Side-chain replacements in an antibody Fv directed at a DUF721 protein

The antibody Fv examined here covers a largely helical surface of a DUF721 domain-containing protein from Flavobacteriia. Methionine, isoleucine, leucine and tyrosine give this surface its hydrophobic character, while glutamates, a lysine and a histidine offer polar partners. All structures and outcomes described here come from computed predictions of the interface, with no affinity measured.

Target sequence: MMKRKDNQLSLGDAIKHMISDLGMEDKILSVQIEEIFVEMMGAYIMKYVESISVQKQVLFIRINSPELRNELQYGKSKIIAHINEEIGKEYLKDVKFN

Starting design: VH: EVQLVESGGGLVKPGGSLRLSCAASGFTIDDYNMHWVRQTPEKRLEWVATIHWITTVAYFPDSVKGRFTISRDNAKNSLYLQMNSLRAEDTAVYYCAREPTGAGSSGSGIMYVWGQGTTVTVSS VL: DIVMTQTPLSLSVTPGQPASISCKSSQRVLVSRGRTYLNWYLQKPGQSPQLLIYYASNRASGVPDRFSGSGSGTDFTLKISRVEAEDVGVYYCMQATNNLYTFGGGTKVEIK

Computed backbone of the complex, before any changes:
Amino acid sequence: MMKRKDNQLSLGDAIKHMISDLGMEDKILSVQIEEIFVEMMGAYIMKYVESISVQKQVLFIRINSPELRNELQYGKSKIIAHINEEIGKEYLKDVKFN
Amino acid sequence: EVQLVESGGGLVKPGGSLRLSCAASGFTIDDYNMHWVRQTPEKRLEWVATIHWITTVAYFPDSVKGRFTISRDNAKNSLYLQMNSLRAEDTAVYYCAREPTGAGSSGSGIMYVWGQGTTVTVSS
Amino acid sequence: DIVMTQTPLSLSVTPGQPASISCKSSQRVLVSRGRTYLNWYLQKPGQSPQLLIYYASNRASGVPDRFSGSGSGTDFTLKISRVEAEDVGVYYCMQATNNLYTFGGGTKVEIK
Repeated sequence: MMKRKDNQLSLGDAIKHMISDLGMEDKILSVQIEEIFVEMMGAYIMKYVESISVQKQVLFIRINSPELRNELQYGKSKIIAHINEEIGKEYLKDVKFN
Repeated sequence: EVQLVESGGGLVKPGGSLRLSCAASGFTIDDYNMHWVRQTPEKRLEWVATIHWITTVAYFPDSVKGRFTISRDNAKNSLYLQMNSLRAEDTAVYYCAREPTGAGSSGSGIMYVWGQGTTVTVSS
Repeated sequence: DIVMTQTPLSLSVTPGQPASISCKSSQRVLVSRGRTYLNWYLQKPGQSPQLLIYYASNRASGVPDRFSGSGSGTDFTLKISRVEAEDVGVYYCMQATNNLYTFGGGTKVEIK
């Protein structure tokens, strides 16, 4: 599924409500956020990523390339906006590159 | 309404250079991974360049690596392919293409939007 | 690296009859998060390529359901259940691995 339509999102919204009712939302969102980030970067760029984690609505990325880390700093807003759009809520507040 | 229009093709001698342009309308070019794909006279399709929408990292096949560069100008909403040290086998119609944004799309090779192409002929 | 071999090279089909195109890769096509990174494109005469199938089996927007994709590993198939006149053109499979993309040599489909 490359781009979602409004009517296609109705099933996804129902699934998200069920997960929230089960009290598992933060753990599920953390996994989704990490997967979305991997897909955004692609496998080649991910070779430079040493770790990914989400804590308290912040995405932490450790990168072993100073040049790539600098480029990603300029893209923070795009990364945050894209991830929140994909998960369907304003959840992620910041991305930090170490 | 979304369009890609290539230009800059022409006749060039082996060893020469050309710069191709791809003007985007109906969307903001740095919101998408962008590609160049060429079609040879034998009708083979060959991917030749990609630029990543966030990192600006460029990817090339070995056949053009070191000879071609890809760039974009966000102010002009345009994509470029600089082709140096051209060879007869670089003769092709060159298309620019847009990769969609969404879950699993980056690096997928999924290209919904293509331009009309511009012809490059490398001949003595 | 990864070579994509299509068969047949050309196919002449009576209207209304099925068609089947094979695409074989020299190594396993990338699978990530349940997605098989194998796509199909059609180029109609005088047109730019257009996406038909993505992730091996998903029809692109606007593609009729007479088109279907299947396969895994190294062996993939595009089927057209009933060929129509507008299906004429060259069909290409394409794999994507680590932002490196390889097209098959193409299969020309004609009406006889």

Numbering runs sequentially along each chain and follows no antibody scheme. Binder residues carry the prefix VH or VL, and residues without a prefix belong to the target.

In the starting model, CDR-H2 supplies most of the packing. VH His52 lies against Met41 and Ile45 and hydrogen bonds to the backbone of Met40 and Met41. VH Trp53 meets Met40, Lys78 and His82, VH Ile54 rests on Ile79, and VH Thr55 sits among Ile45, Leu68 and Leu72, while VH Val57 and VH Tyr59 cover Tyr44. Around this patch, VH Asp30 pairs with Lys78, CDR-H3 reaches Glu39, Met40, His82 and Glu86, and the CDR-L1 arginines form salt bridges with Glu35 and Glu39. Each mutant is made from, and compared with, the baseline, meaning the best design up to that point.

1. VH Y112I leaves the modelled likelihood of binding about the same. Neither tyrosine nor isoleucine keeps a steady contact with the target from this CDR-H3 position, so the interface appears to have no need of the aromatic ring. The starting design remains the baseline.

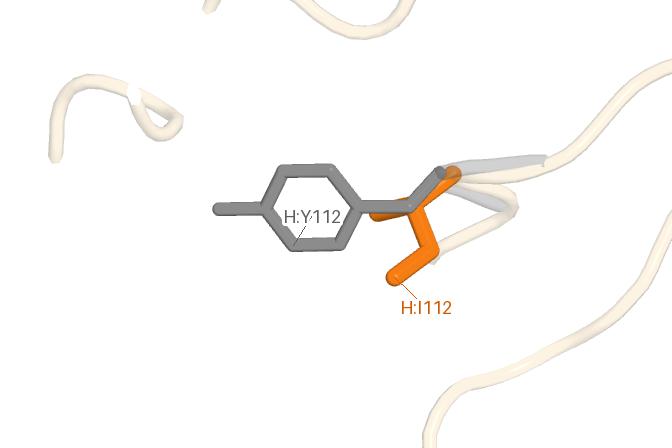
VH Y112I, with the old binder laid onto the new pose, shows the old side chain in gray and the new in orange; target residues, blue in close-ups, are too distant to be drawn. The close-ups each come from a single predicted structure, whose polar contacts are dashed; the text counts only contacts that most of the models share.

2. VL N99D is more likely to bind, by the model. The CDR-L3 asparagine only grazes the stretch from Met41 to Tyr44, whereas aspartate packs against Gly42 and hydrogen bonds to the backbone of Ala43 and Tyr44. These residues begin a helix, where exposed amide groups plausibly favor a carboxylate over a neutral amide. Although VH Ser106 loses its hold on Met40, the replacement is carried forward.

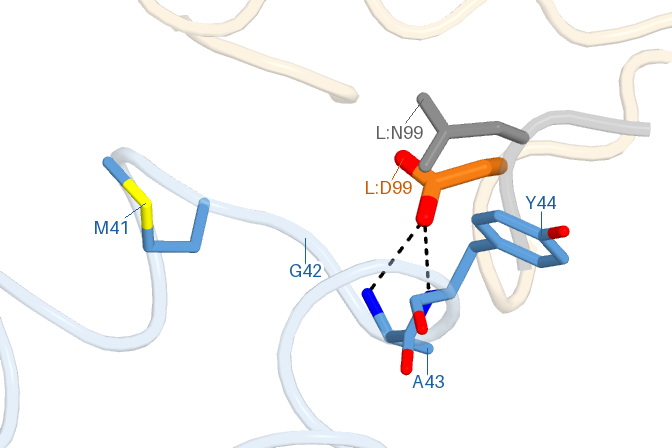
VL N99D is shown with Met41, Gly42, Ala43 and Tyr44 of the target.

3. With VL R33S, the model finds binding about as likely as before. The CDR-L1 arginine packs and forms salt bridges with Glu35 and Glu39, while serine scarcely reaches Glu39. Those charge pairs may be worth little, or their loss may be offset as VH Ser106 returns to Met40 and the VH Trp53 backbone bonds to Lys78. The baseline keeps its arginine.

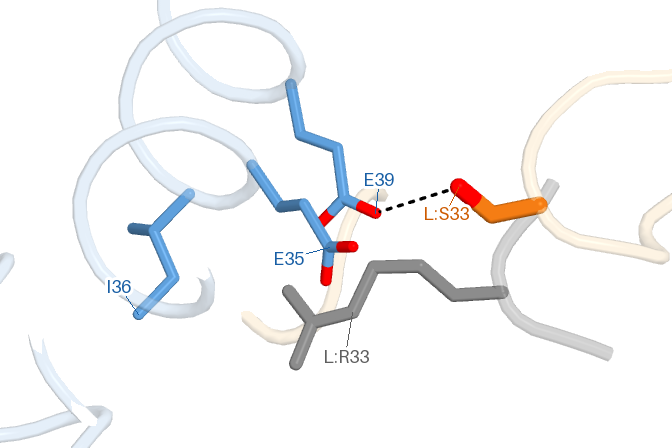
VL R33S appears beside Glu35, Ile36 and Glu39.

4. VH S106I + VL R33V makes binding less likely in the model. Isoleucine in CDR-H3 packs against Met40, which serine only brushed, and valine keeps contact with Glu35 but cannot form salt bridges. Elsewhere, VL Asp99 loses its hydrogen bonds to Ala43 and Tyr44. Since removing the arginine is tolerated in mutant 3, this indirect loss is a plausible cause, though it cannot be assigned to either replacement. Neither is kept.

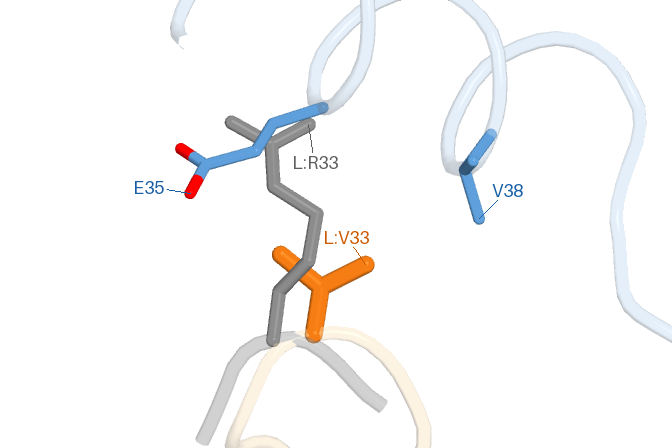
VL R33V is drawn with Glu35 and Val38, with the old binder laid onto the new pose.

5. VH T55Q + VL D99N is predicted to be far less likely to bind. Threonine in CDR-H2 fits against Ile45, Leu68 and Leu72, but the longer, polar glutamine leaves this cluster and merely skims Glu71. The restored asparagine forfeits the bonds to Ala43 and Tyr44, and a new hydrogen bond from VH Thr56 to Glu71 does not compensate. The drop exceeds the gain in mutant 2, which suggests that glutamine adds a cost of its own. The baseline stands.

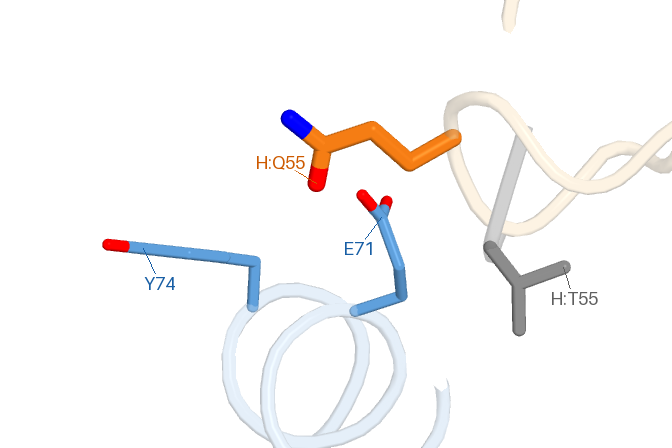
VH T55Q is shown near Glu71 and Tyr74, with the old binder superposed on the new pose.

6. For VH I54D, the predicted likelihood of binding falls. Isoleucine packs against Ile79; aspartate instead touches Leu72 and hydrogen bonds to the Gly75 backbone. Its CDR-H2 neighbors shift too, with VH Trp53 exchanging His82 for Ile79 and VH Thr55 exchanging Ile45 for Glu71. The new bond probably fails to repay the cost of placing a charge among hydrophobic side chains, and isoleucine is retained.

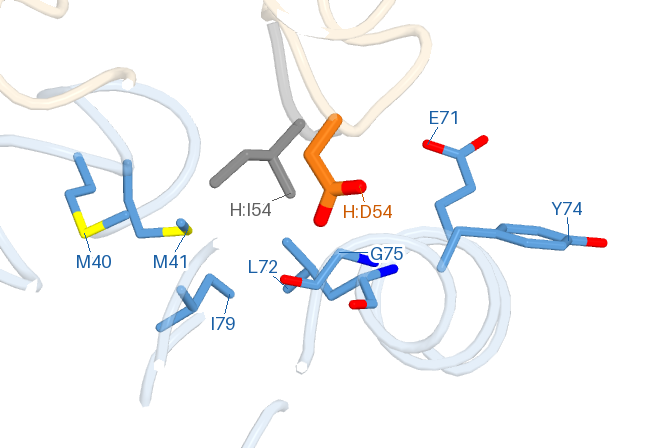
VH I54D is shown among Met40, Met41, Glu71, Leu72, Tyr74, Gly75 and Ile79.

7. The model rates VL D99I as less likely to bind. Isoleucine packs against Tyr44, but its side chain cannot accept the hydrogen bonds that aspartate receives from the Ala43 and Tyr44 backbone. Even with VH Ser106 back on Met40, hydrophobic contact seems a poor substitute at this helix end. Aspartate stays.

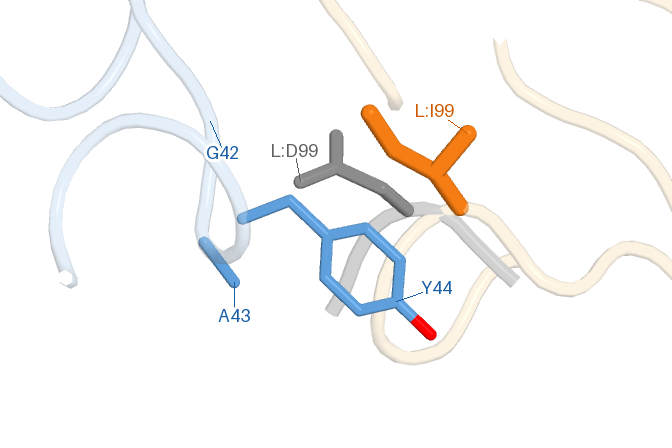
VL D99I is drawn with Gly42, Ala43 and Tyr44.

8. VH A103P has little effect on the computed likelihood of binding. In CDR-H3, the alanine backbone hydrogen bonds to Glu86, whereas proline, which has no amide hydrogen, packs against Glu85 and Glu86. The VH Gly104 backbone and VL Arg33 take up Glu86, while CDR-H2 gives up some packing. These changes appear to cancel, and the replacement is not adopted.

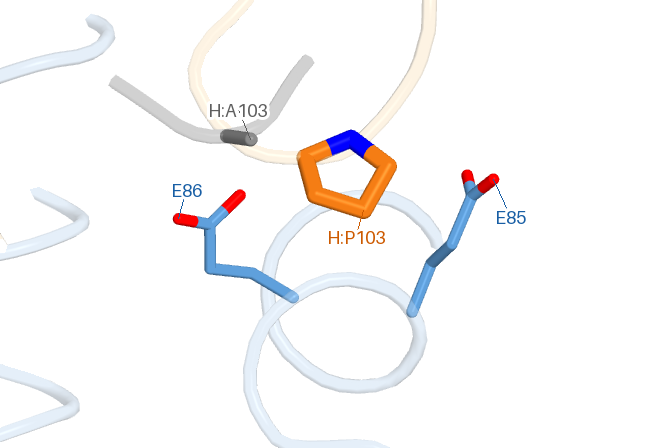
VH A103P appears next to Glu85 and Glu86.

9. VL V31E is about as likely to bind as the baseline, by the model. Neither valine nor glutamate engages the target steadily from this CDR-L1 position, so the added charge presumably stays clear of the target's glutamates. The baseline is unchanged.

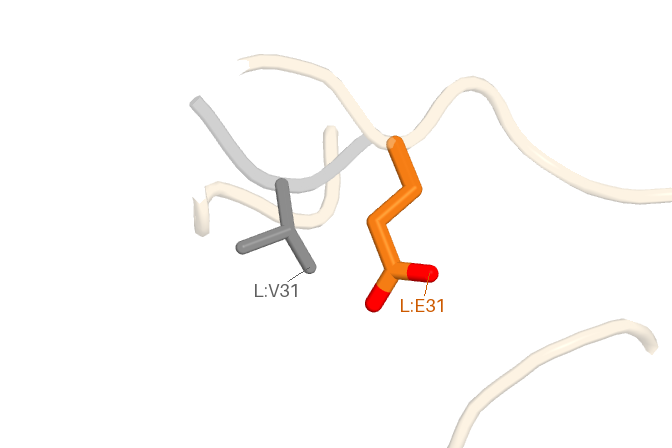
VL V31E is shown with no target residue near enough to be drawn.

10. VH W53D + VL D99N lowers the modelled likelihood of binding. The broad tryptophan ring spans Met40, Lys78 and His82, while aspartate hardly meets Lys78 despite their opposite charges. Asparagine again lacks the bonds to Ala43 and Tyr44. VH Asp30 also loses its salt bridge and VH His52 its packing. Because the reversal of mutant 2 could itself explain a decline, the tryptophan's share is uncertain. Both replacements are discarded.

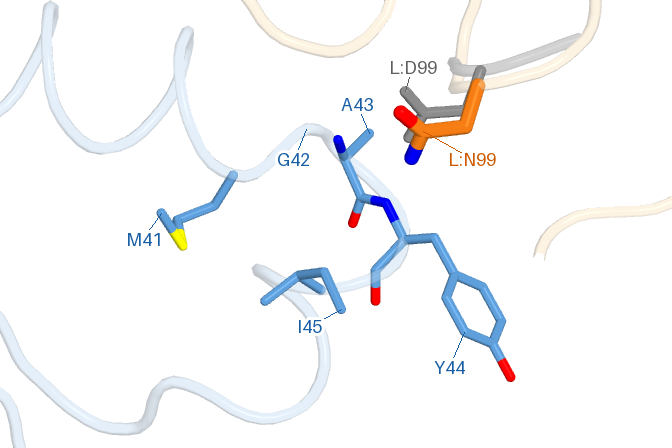
VL D99N is shown along the target stretch from Met41 to Ile45.

11. VH Y32G makes the design more likely to bind, according to the model. Neither residue at this CDR-H1 position holds a steady contact with the target, so direct contacts do not explain the result. Elsewhere, VH Ile54 gains Lys78, VL Ser32 hydrogen bonds to Glu39 and VL Arg33 meets Ile36, while VH Trp53 leaves Met40. Removing the ring may let the loops settle differently. This mutant becomes the baseline.

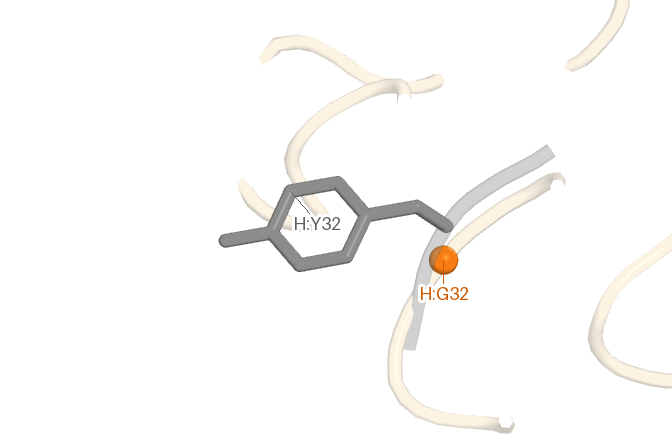
VH Y32G is shown with no target residue within drawing distance.

12. On the new baseline, VH W53D + VL D99N is again less likely to bind in the model. Aspartate trades the tryptophan's packing against Lys78 and His82 for a glancing contact with Lys78, and asparagine only brushes Gly42. VH Ser105 gains a bond to Glu39, but CDR-H2 loses packing at Tyr44, Ile45 and Leu72. VH Gly32 evidently does not rescue the pair, which is set aside.

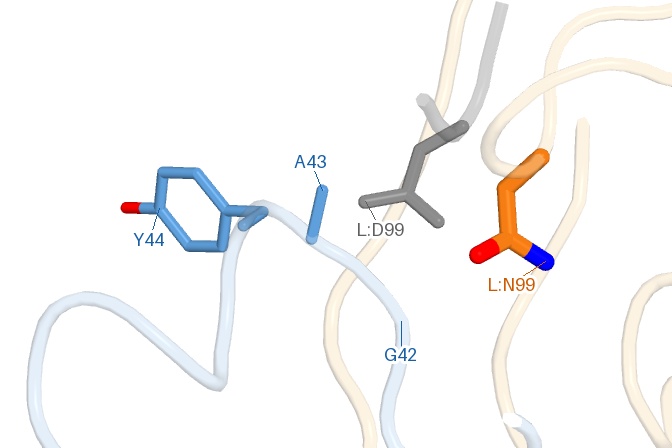
VL D99N appears with Gly42, Ala43 and Tyr44.

13. With VH A58G + VH S106P, binding becomes more likely by the model. Serine in CDR-H3 packs against Met40 alone, whereas the proline ring reaches His82 as well and may stiffen the loop. VH Trp53 regains Met40, and VH Ser105 hydrogen bonds to Glu39. VH position 58, in CDR-H2, has no steady target contact before or after, but glycine could alter the loop's shape, so the credit cannot be divided. Both replacements join the baseline.

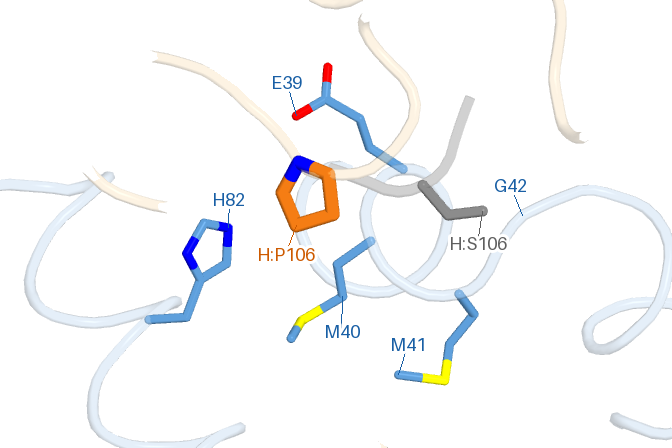
VH S106P is drawn with Glu39, Met40, Met41, Gly42 and His82.

14. VH P106L + VL D99K is far less likely to bind, by the model. Leucine, though larger than proline, keeps no steady contact with the target. Lysine lies against Gly42 and Ala43 without the aspartate's hydrogen bonds, and its positive charge probably suits the start of a helix poorly. VH His52 and VH Thr55 also lose packing. Either replacement could contribute, and neither is retained.

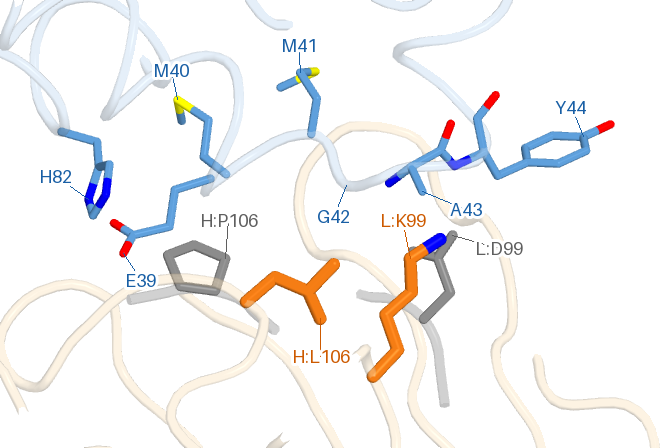
VH P106L + VL D99K is shown with His82 and the stretch from Glu39 to Tyr44.

15. The prediction for VH W53Q + VH T56S is that binding is less likely. Glutamine barely reaches Lys78, giving up the tryptophan's packing across Met40, Lys78 and His82, and VH His52 no longer rests on Met41. Serine, like threonine before it, only skims Glu71. The contacts point to the missing ring, although no mutant tests its loss alone. The baseline holds.

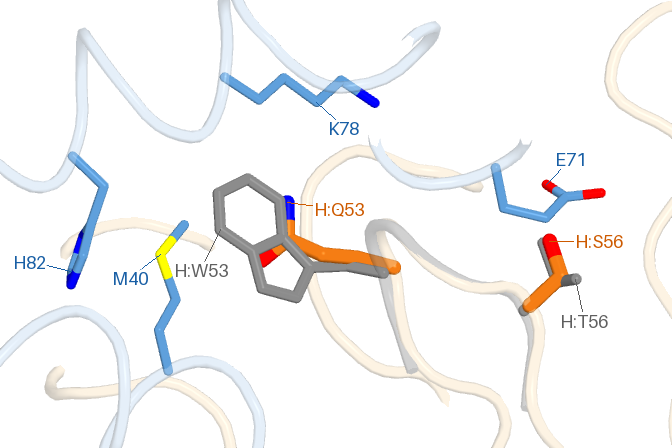
VH W53Q + VH T56S appears with Met40, Glu71, Lys78 and His82.

16. VH S105H leaves the design about equally likely to bind in the model. Both side chains hydrogen bond to Glu39 from CDR-H3, but histidine packs against Glu86 where serine packs against Glu39. The preserved bond may explain why the larger residue is tolerated. Serine remains in the baseline.

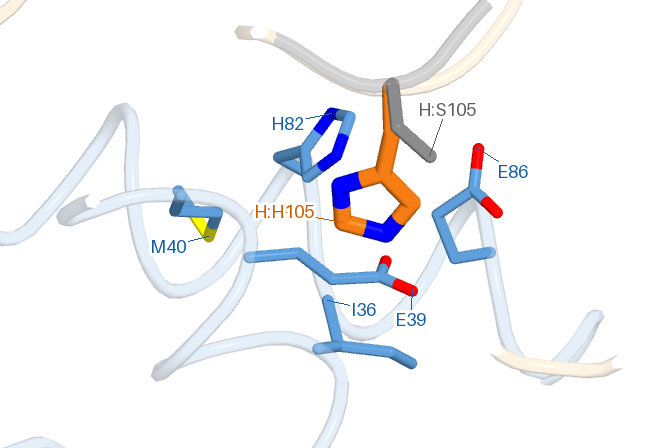
VH S105H is drawn with Ile36, Glu39, Met40, His82 and Glu86.

17. VH H52F makes binding far less likely, by the model. Phenylalanine retains the histidine's packing against Met41 and Ile45 but has no ring nitrogen to bond with the Met40 backbone. VH Thr55 also loses Ile45, and VL Asn98 loses Ala43. The histidine probably both satisfies a covered backbone group and positions CDR-H2, so aromatic bulk alone seems insufficient. The replacement is rejected.

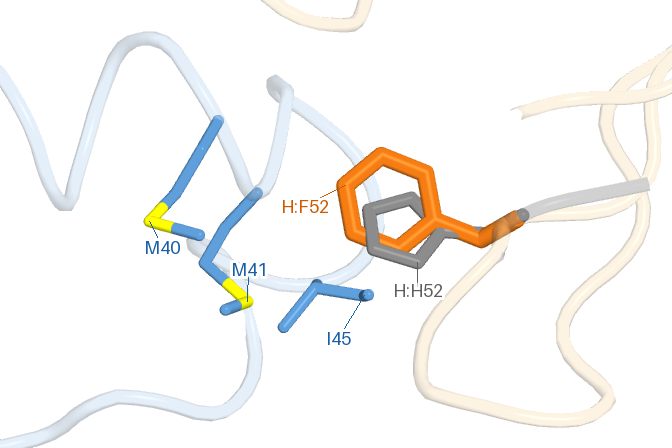
VH H52F is shown beside Met40, Met41 and Ile45.

The best design overall is mutant 13, which carries VH Y32G + VH A58G + VH S106P + VL N99D. By the model it is far more likely to bind than the starting design, and its interface is predicted with confidence.

Final design: VH: EVQLVESGGGLVKPGGSLRLSCAASGFTIDDGNMHWVRQTPEKRLEWVATIHWITTVGYFPDSVKGRFTISRDNAKNSLYLQMNSLRAEDTAVYYCAREPTGAGSPGSGIMYVWGQGTTVTVSS VL: DIVMTQTPLSLSVTPGQPASISCKSSQRVLVSRGRTYLNWYLQKPGQSPQLLIYYASNRASGVPDRFSGSGSGTDFTLKISRVEAEDVGVYYCMQATNDLYTFGGGTKVEIK

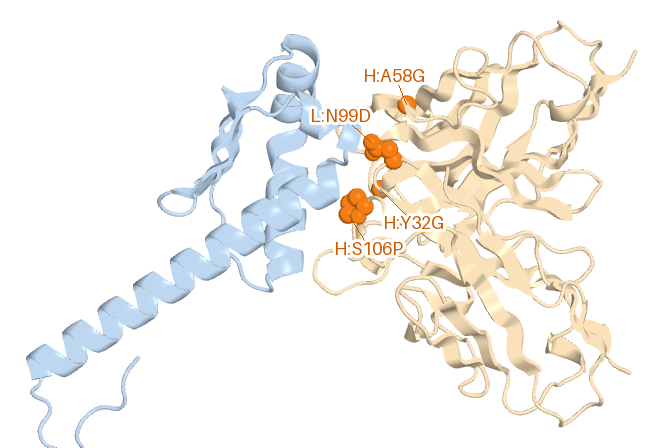
The whole final complex shows the target in pale blue and the binder in pale orange, with side chains that differ from the start as orange spheres.

Against this target, the predictions favor a binder that bonds to the backbone from Met40 to Tyr44 while covering the adjacent hydrophobic surface. Single replacements give the clearest preferences: histidine at VH 52 to combine packing with a bond to Met40, aspartate at VL 99 for the helix start at Ala43 and Tyr44, and hydrophobic isoleucine at VH 54 against Ile79. Paired replacements suggest, less firmly, a large aromatic ring at VH 53, compact threonine at VH 55, and proline at VH 106 against Met40 and His82, accompanied by glycine at VH 58. Glycine at VH 32 is also favored, apparently through an indirect effect.

The predictions leave more freedom at VL 33, VH 103 and VH 105, which face the target's glutamates, and at VL 31 and VH 112, which lack steady contacts. They argue against a purely hydrophobic ring at VH 52, a negative charge at VH 54, and an amide, hydrophobic or positive side chain at VL 99, and more tentatively against trading the packing at VH 53 or VH 55 for polar side chains that leave the hydrophobic surface uncovered.